# Side-chain changes in a nanobody directed at a Rieske (2Fe-2S) protein

The target was a Rieske (2Fe-2S) protein from Actinomycetota, or one domain of it: MTWHDAGAVSQLESEGRVVTRVAGREIGVVRGPDGELHGIRNRCPHHGGPLCFGTVRERLVGNPGRYEPSGRLVLHCPWHGWEFDLASGVCVDEPTMRAAVYAVRIEDGRVFVDA

The starting binder was a nanobody (VHH): QVQLQESGGGLVQPGGSLRLSCAASGDTSSIHIMGWYRQAPGHQRELVAVKTLFDFTSYTESVKGRFTISRDNARKMVYLQMNSLKPEDTAVYYCNARDIRRYNAGNRAEKYWGQGTQVTVSS

Predicted starting complex, target first:
Amino acid sequence: MTWHDAGAVSQLESEGRVVTRVAGREIGVVRGPDGELHGIRNRCPHHGGPLCFGTVRERLVGNPGRYEPSGRLVLHCPWHGWEFDLASGVCVDEPTMRAAVYAVRIEDGRVFVDA
Amino acid sequence: QVQLQESGGGLVQPGGSLRLSCAASGDTSSIHIMGWYRQAPGHQRELVAVKTLFDFTSYTESVKGRFTISRDNARKMVYLQMNSLKPEDTAVYYCNARDIRRYNAGNRAEKYWGQGTQVTVSS
Repeated sequence: MTWHDAGAVSQLESEGRVVTRVAGREIGVVRGPDGELHGIRNRCPHHGGPLCFGTVRERLVGNPGRYEPSGRLVLHCPWHGWEFDLASGVCVDEPTMRAAVYAVRIEDGRVFVDA
Repeated sequence: QVQLQESGGGLVQPGGSLRLSCAASGDTSSIHIMGWYRQAPGHQRELVAVKTLFDFTSYTESVKGRFTISRDNARKMVYLQMNSLKPEDTAVYYCNARDIRRYNAGNRAEKYWGQGTQVTVSS
């Protein structure tokens, strides 16, 4: 396991994500609305779609007309709409599907991924 | 390891202003994100505002244009300037800090919370 430079923190924070290539794998770092950074493979386990370019959103709870925030962030795959827990990589509706997740750190204004 | 202490809450009339302060102490060298959450009775704790060491600032929609978060990184302080206060801003406000240098696969940053400070907006 080696730390790989994934880009400037300021750029990641303004754009909301960065994708970098590590040993033939595309790994993204995705920022949530709370500022947390999440390392996740840019490969949807369903059919290989570019997961890190999906939409980050907060799952709502409740009923139509009375939805409230759940505090749970998901990454919505752009190909077939599968949702993955942003922290764990587990697919919400199919828990046997999981996107690979990676450790992330910041040092000297740069983001690193442990791959 | 990190302690957070809020101050500046109180009772204020609608349209008034308050400034919340939060001091971080202990092992603060790796704190990246500081911010404010709030919880009203019967509701879940919600994000109000966050500010990272870098350029990211985020506000929940209901406070945009009225609240301003700022940080003094040398003193490990975060502030929330709250203007044009409304009764729906009534809540306990919590300071939050996160250390993102410890993000592991499948883990989240260590989260630290203050004790909370009451803000009440009423006539």

The site comprised target Val9 and Glu13 in a helical segment, a hairpin from Arg31 to Leu37 bearing the acidic Asp34 and Glu36, and a largely nonpolar stretch from Val101 to Ile106. Residues are numbered sequentially along each chain, not by an antibody scheme. All structures and binding outcomes were computed, and none was measured.

## T52P + A105F

The starting design was the first incumbent. Its Thr52, in CDR2, hydrogen-bonded to target Glu13, while Ala105, in CDR3, grazed target Val101. The prediction for T52P + A105F was that binding deteriorated sharply. No reliable pose emerged. Proline lacks threonine's hydroxyl and may have distorted CDR2, although either change could have been responsible.

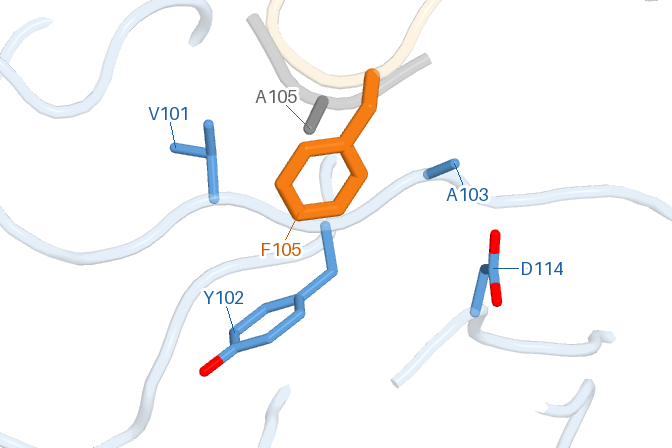
A105F overlaid on the incumbent's pose near target Val101, Tyr102 and Ala103, with the old side chain gray, the new one orange and the target's residues blue. Here and below, any dashes link polar atoms that lie close in one sampled model; the text counts only contacts that most of the models share.

## F54W + D55P + F56W + N104D

In CDR2, Phe54 lay against target Val9 and Ile106, and Phe56 against target Glu13, Arg31 and Gly35. Binder Asp55 and Asn104 made only marginal contact. The computed verdict was far worse. The candidate could not be placed with confidence, perhaps because two larger rings flanking a proline strained the loop.

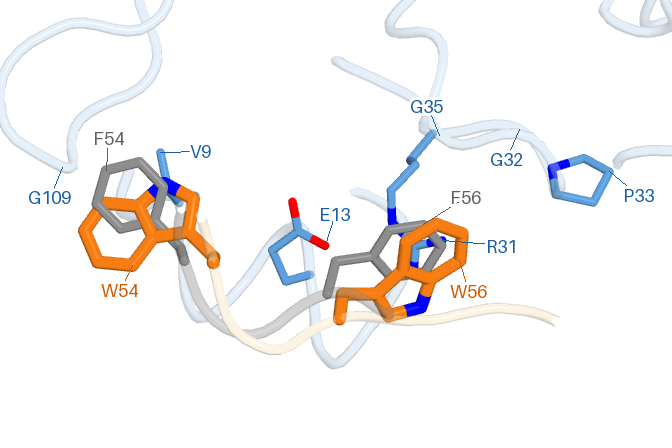
F56W and F54W near target Val9, Glu13 and Arg31.

## F54P + F56Y + S58T + R101W

Both phenylalanines changed again, along with Ser58, which hydrogen-bonded to the backbone of target Pro33, and Arg101, which skimmed target Val104 to Ile106. Of the two designs, the incumbent was by far the better predicted binder. The candidate's pose was uncertain, and losing the ring at position 54 was one possible cause.

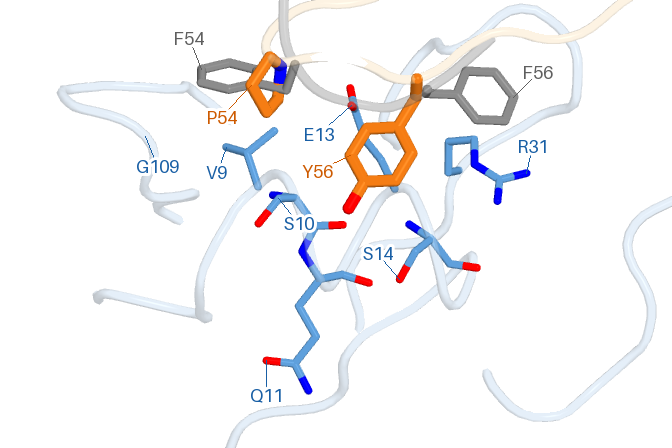
F56Y and F54P overlaid on the incumbent's pose near target Val9, Glu13 and Arg31.

## F54W + D55P + R98N + I100L

Besides Phe54 and Asp55, this candidate altered Arg98, salt-bridged to target Asp34 and Glu36, and Ile100, which rested on target Leu37 and Ile106. The modelling indicated a probable loss in affinity. It gave no dependable pose, but a neutral asparagine would be unable to keep those salt bridges.

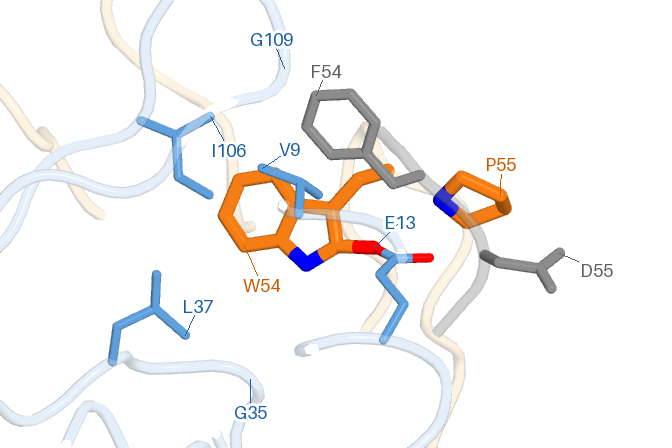
F54W and D55P near target Val9, Glu13 and Ile106.

## R98E + I100F + Y103H

Here Arg98 and Ile100 changed together with Tyr103, which touched target Val104. The candidate was predicted to be strongly affinity-lowering. Its binding mode was unresolved, though a glutamate facing two target carboxylates would plausibly be repelled.

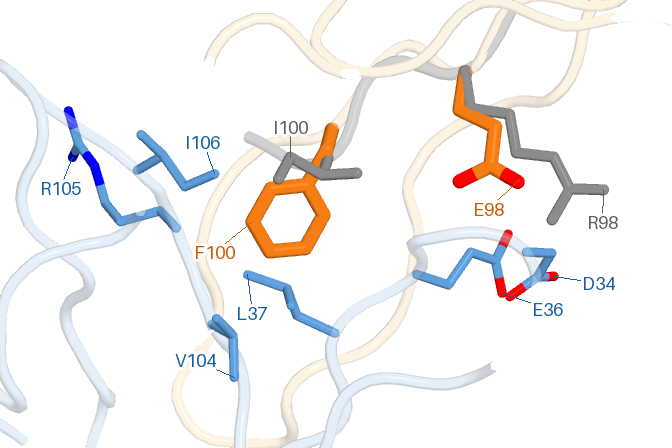
I100F and R98E overlaid on the incumbent's pose near target Asp34, Glu36 and Leu37.

## F56W + N104R

Binder Phe56 supplemented its packing with a backbone hydrogen bond to target Glu13, while Asn104 scarcely reached target Ala103. The modelled effect was to reduce binding greatly. With no trustworthy pose, the loss could not be assigned to either change.

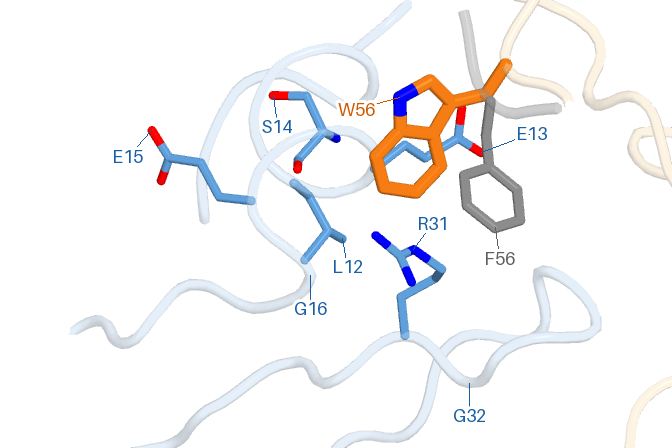
F56W overlaid on the incumbent's pose near target Glu13 and Arg31.

## S58N + I100G + A105P

Ser58 bonded to the backbone of target Pro33, Ile100 covered target Leu37 and Ile106, and Ala105 made little contact. The prediction was that binding improved, and this candidate became the incumbent.

Asn58 kept the hydrogen bond, and Pro105 settled against target Val101, Tyr102 and Ala103. Gly100 surrendered its packing, but neighbouring Arg101 gained a main-chain bond with target Ile106. Binder His32 and Thr52 lost their bonds to target Glu13. Glycine's flexibility and proline's ring may together have seated CDR3 better.

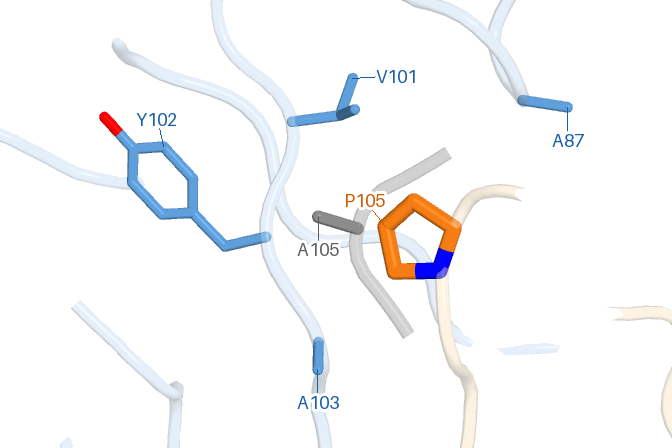
A105P near target Val101, Tyr102 and Ala103.

## Y103W + P105S

Binder Tyr103 now hydrogen-bonded to target His38 and the backbone of target Ala87, while Pro105 held its new patch. The computed verdict on replacing both was worse. Trp103 packed broadly but lacked those two bonds, and Ser105 touched only target Val101. Either loss may have outweighed the larger ring's contacts.

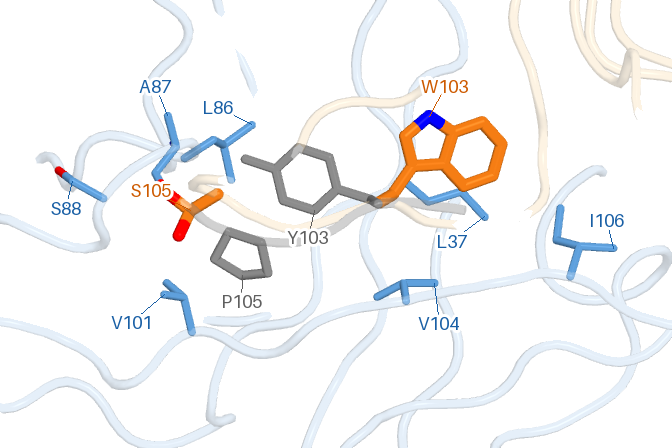
Y103W and P105S near target Leu37, Ala87, Val101 and Val104.

## R102G

Binder Arg102 only brushed target Glu36, Val104 and Arg105. Of the incumbent and R102G, the better predicted binder was the candidate, which was carried forward. Gly102 itself made almost no contact, but binder His32 regained its bond to target Glu13 and lay against target Leu37 and Ile106. Other contacts lapsed, including the bridge from Arg98 to target Asp34, so the benefit probably reflected an indirect resettling of the loops.

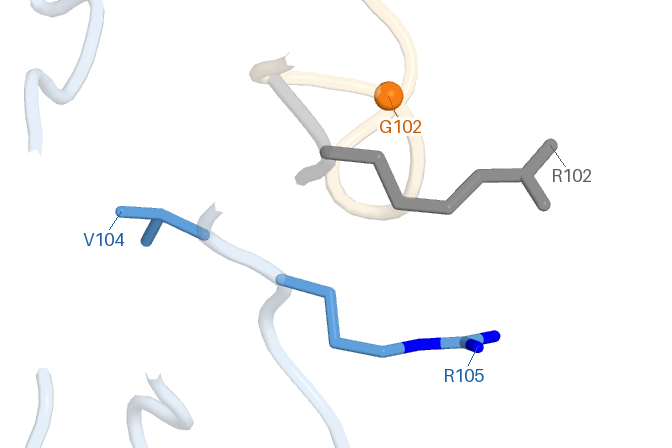
R102G near target Val104 and Arg105.

## I33H + V50R + F54K + F56H

Ile33, in CDR1, rested on target Gly35 and Glu36, Val50 met target Asp34, and both CDR2 phenylalanines touched target Glu13. The modelling pointed to a large loss in affinity. No credible pose remained, suggesting that polar and basic groups could not replace this nonpolar surface, even beside acidic residues.

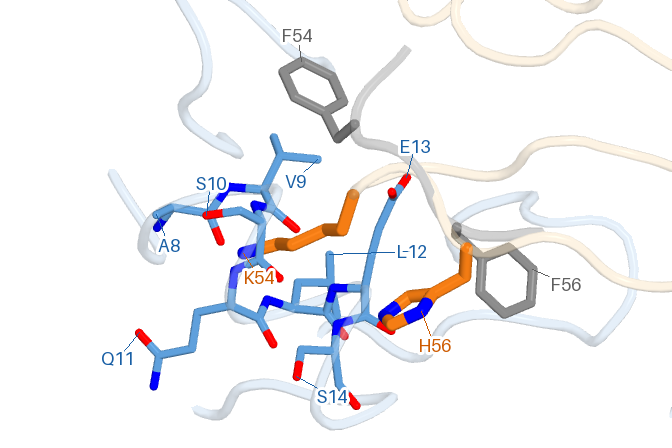
F56H and F54K overlaid on the incumbent's pose near target Val9 and Glu13.

## G102R + R108G

Gly102 lay at the fringe of target Val104, and Arg108 formed a salt bridge with target Glu36. The pair was predicted to be affinity-enhancing, and both changes were kept.

The restored Arg102 now leaned on target Trp3 and bridged to target Asp114. Gly108 gave up its bridge, but the backbone of Ala109 bonded to target Glu36, and Arg98 recovered its bridge to target Asp34. Only R108G separated this design from the earlier incumbent bearing Arg102, so that change apparently let CDR3 put a previously idle arginine to use.

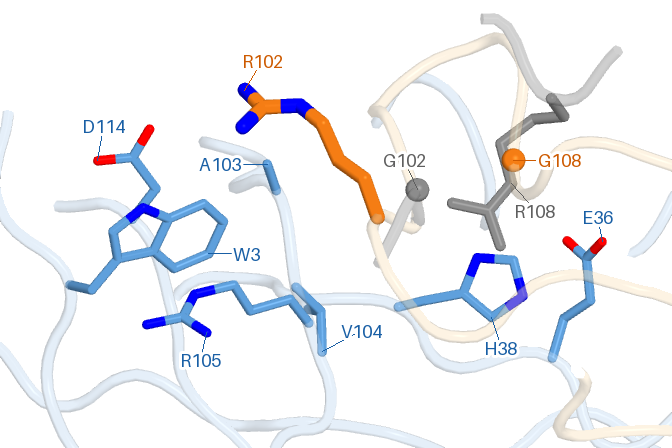
G102R and R108G near target Trp3, Glu36 and Asp114.

## N58H

Binder Asn58 hydrogen-bonded to the backbone of target Pro33. The modelled effect of N58H was to reduce binding. His58 still touched that proline but made no hydrogen bond, which was the likely cost.

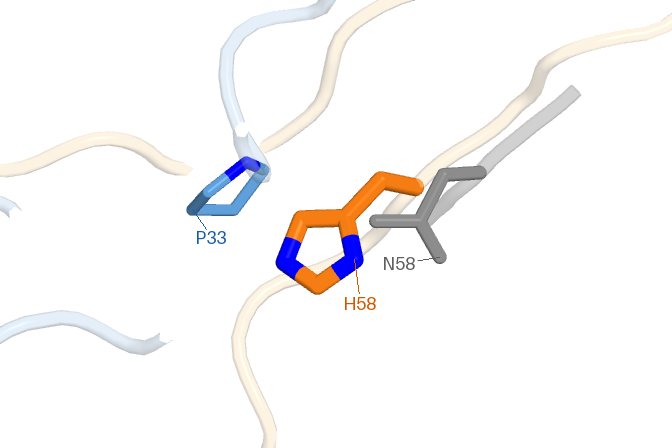
N58H near target Pro33.

## Y103H + G106F

Tyr103 lay across target Glu36, Leu37 and Val104, and Gly106 shared a main-chain bond with target Ala87. The prediction was that binding deteriorated markedly. His103 found a bond to the backbone of target Leu37, but Phe106 exchanged the glycine's bond for contact with target Val101, and Arg102 lost both its partners. Bulk at position 106 may have displaced the loop.

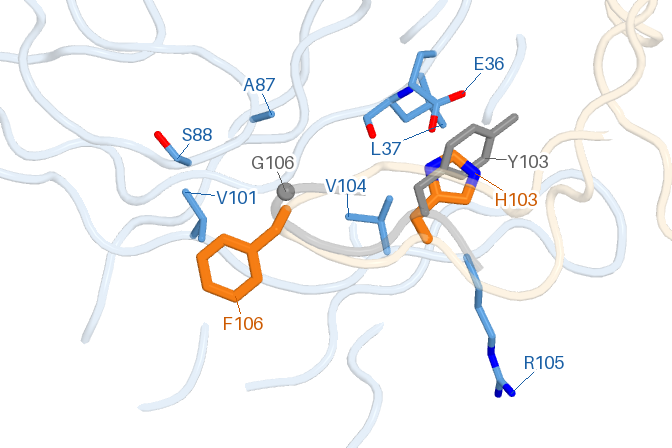
Y103H and G106F near target Leu37, Ala87, Val101 and Val104.

## R98H + R102S + A109I

Arg98 and Arg102 bridged to target Asp34, Glu36 and Asp114 between them, and the Ala109 backbone also bonded to that glutamate. The computed verdict was far worse. These polar links all disappeared, leaving His98 against target Glu36 and Ser102 against target Arg105. Lost charge pairing was the likeliest explanation.

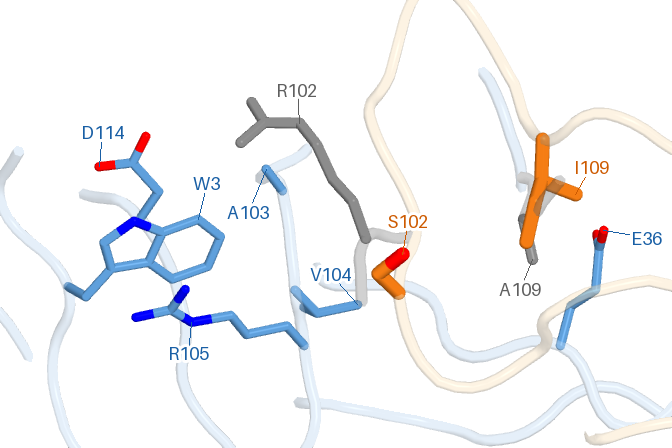
R102S and A109I near target Trp3, Glu36, Arg105 and Asp114.

## H32Y + D55S + F56W + Y103F

Binder His32 bonded to target Glu13, which Asp55 grazed and Phe56 pressed against. Tyr103 covered target Glu36, Leu37 and Val104. Of the two designs, the candidate was the better predicted binder, and it became the incumbent.

Tyr32 and Phe103 preserved their predecessors' contacts. Ser55 and Trp56 each made a backbone hydrogen bond to target Glu13, and the tryptophan reached target Pro33. Removing a negative charge beside that glutamate may have helped. F56W had appeared in two rejected candidates, so its effect may have depended on the surrounding sequence.

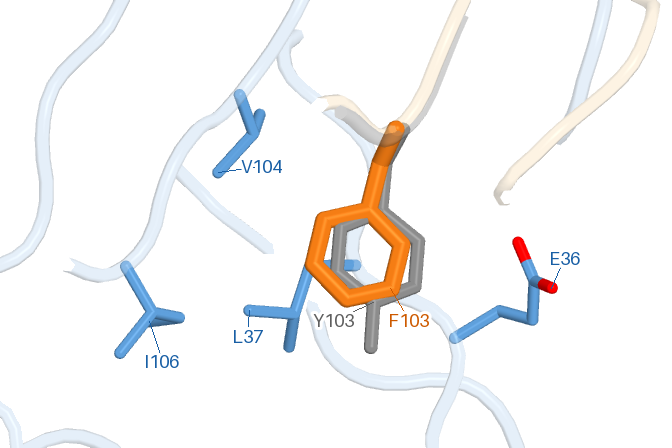
Y103F near target Glu36, Leu37, Val104 and Ile106.

## Y32K + G106D

Tyr32 bonded to target Glu13 and rested on target Leu37 and Ile106, while Gly106 paired with the backbone of target Ala87. The modelling indicated a severe loss in affinity. The complex could not be reliably modelled. Lysine may have been a poor substitute for the ring, or aspartate may have disturbed a turn that needed glycine.

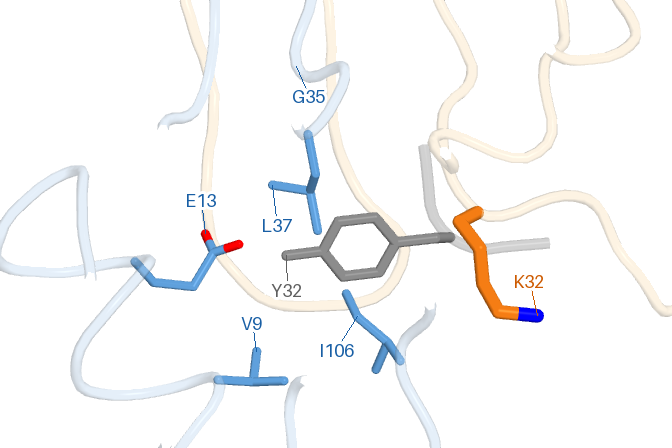
Y32K near target Glu13, Leu37 and Ile106.

## F103Y

This change returned a hydroxyl to binder Phe103, which lay on target Glu36, Leu37 and Val104. It was predicted to be strongly affinity-lowering. Tyr103 made the same contacts, so these did not explain the result, although burying a hydroxyl may have been costly. The single reversal supported a contribution from Y103F to the earlier gain.

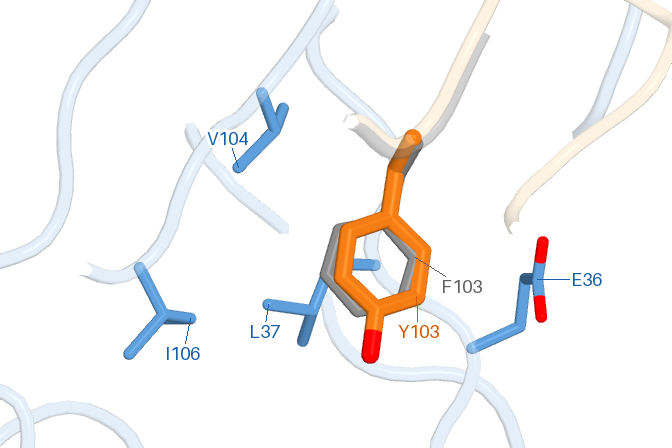
F103Y near target Glu36, Leu37, Val104 and Ile106.

## S55K + F103Y

The same change was paired with replacement of Ser55, whose backbone bonded to target Glu13. The modelled effect was to reduce binding. Lys55 and Tyr103 kept the existing contacts, while Arg98 lost its packing against target Glu36. The decline was smaller than with F103Y alone, perhaps because lysine suited the acidic surroundings.

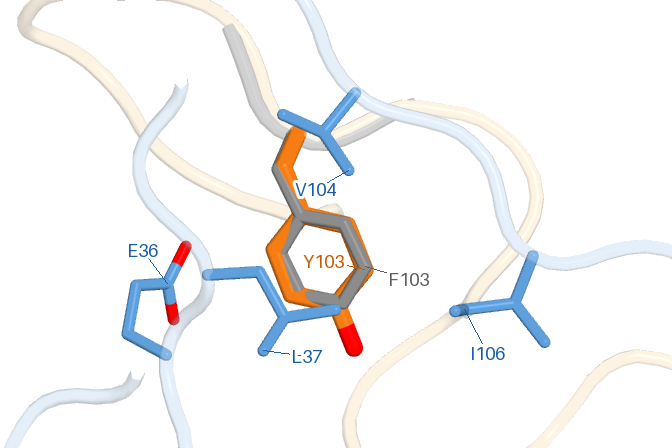
F103Y, in the paired candidate, near target Glu36, Leu37 and Val104.

## The final design and the target's preferences

The best design overall arose from H32Y + D55S + F56W + Y103F and also carried S58N + I100G + A105P + R108G. It had a confidently modelled interface and was predicted to bind far better than the start.

Its sequence was: QVQLQESGGGLVQPGGSLRLSCAASGDTSSIYIMGWYRQAPGHQRELVAVKTLFSWTNYTESVKGRFTISRDNARKMVYLQMNSLKPEDTAVYYCNARDGRRFNPGNGAEKYWGQGTQVTVSS

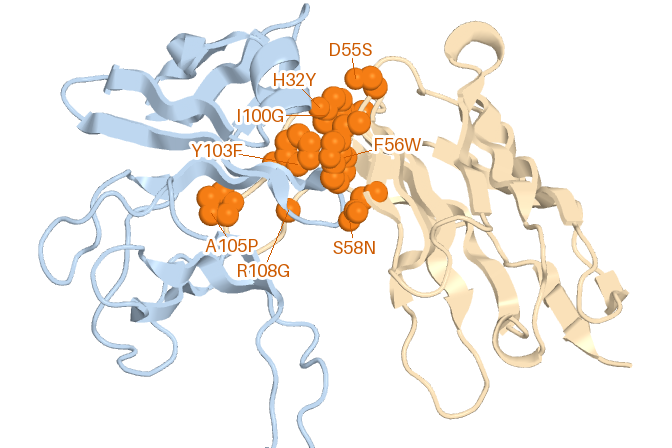
The final complex, with the target pale blue, the binder pale orange and side chains that differ from the start as orange spheres.

The predictions favored a binder that met the target's acidic residues with well-placed positive charges: Arg98 for target Asp34 and Glu36, Lys111 for target Glu36, and Arg102, once Gly108 was present, for target Asp114. Target Glu13 was instead served by hydrogen bonds from binder Tyr32, Thr52 and the CDR2 backbone. Binder position 58 suited a small hydrogen-bonding side chain such as asparagine.

For packing, they favored aromatic rings at binder positions 32, 54, 56 and 103, with phenylalanine preferred to tyrosine at the last. CDR3 fared best with Pro105 against the target and glycines at 100 and 106 making main-chain bonds. They disfavored candidates that removed Arg98, enlarged Gly106, put proline in CDR2 or replaced the nonpolar face with polar residues, although each of these warnings rested on changes made in combination.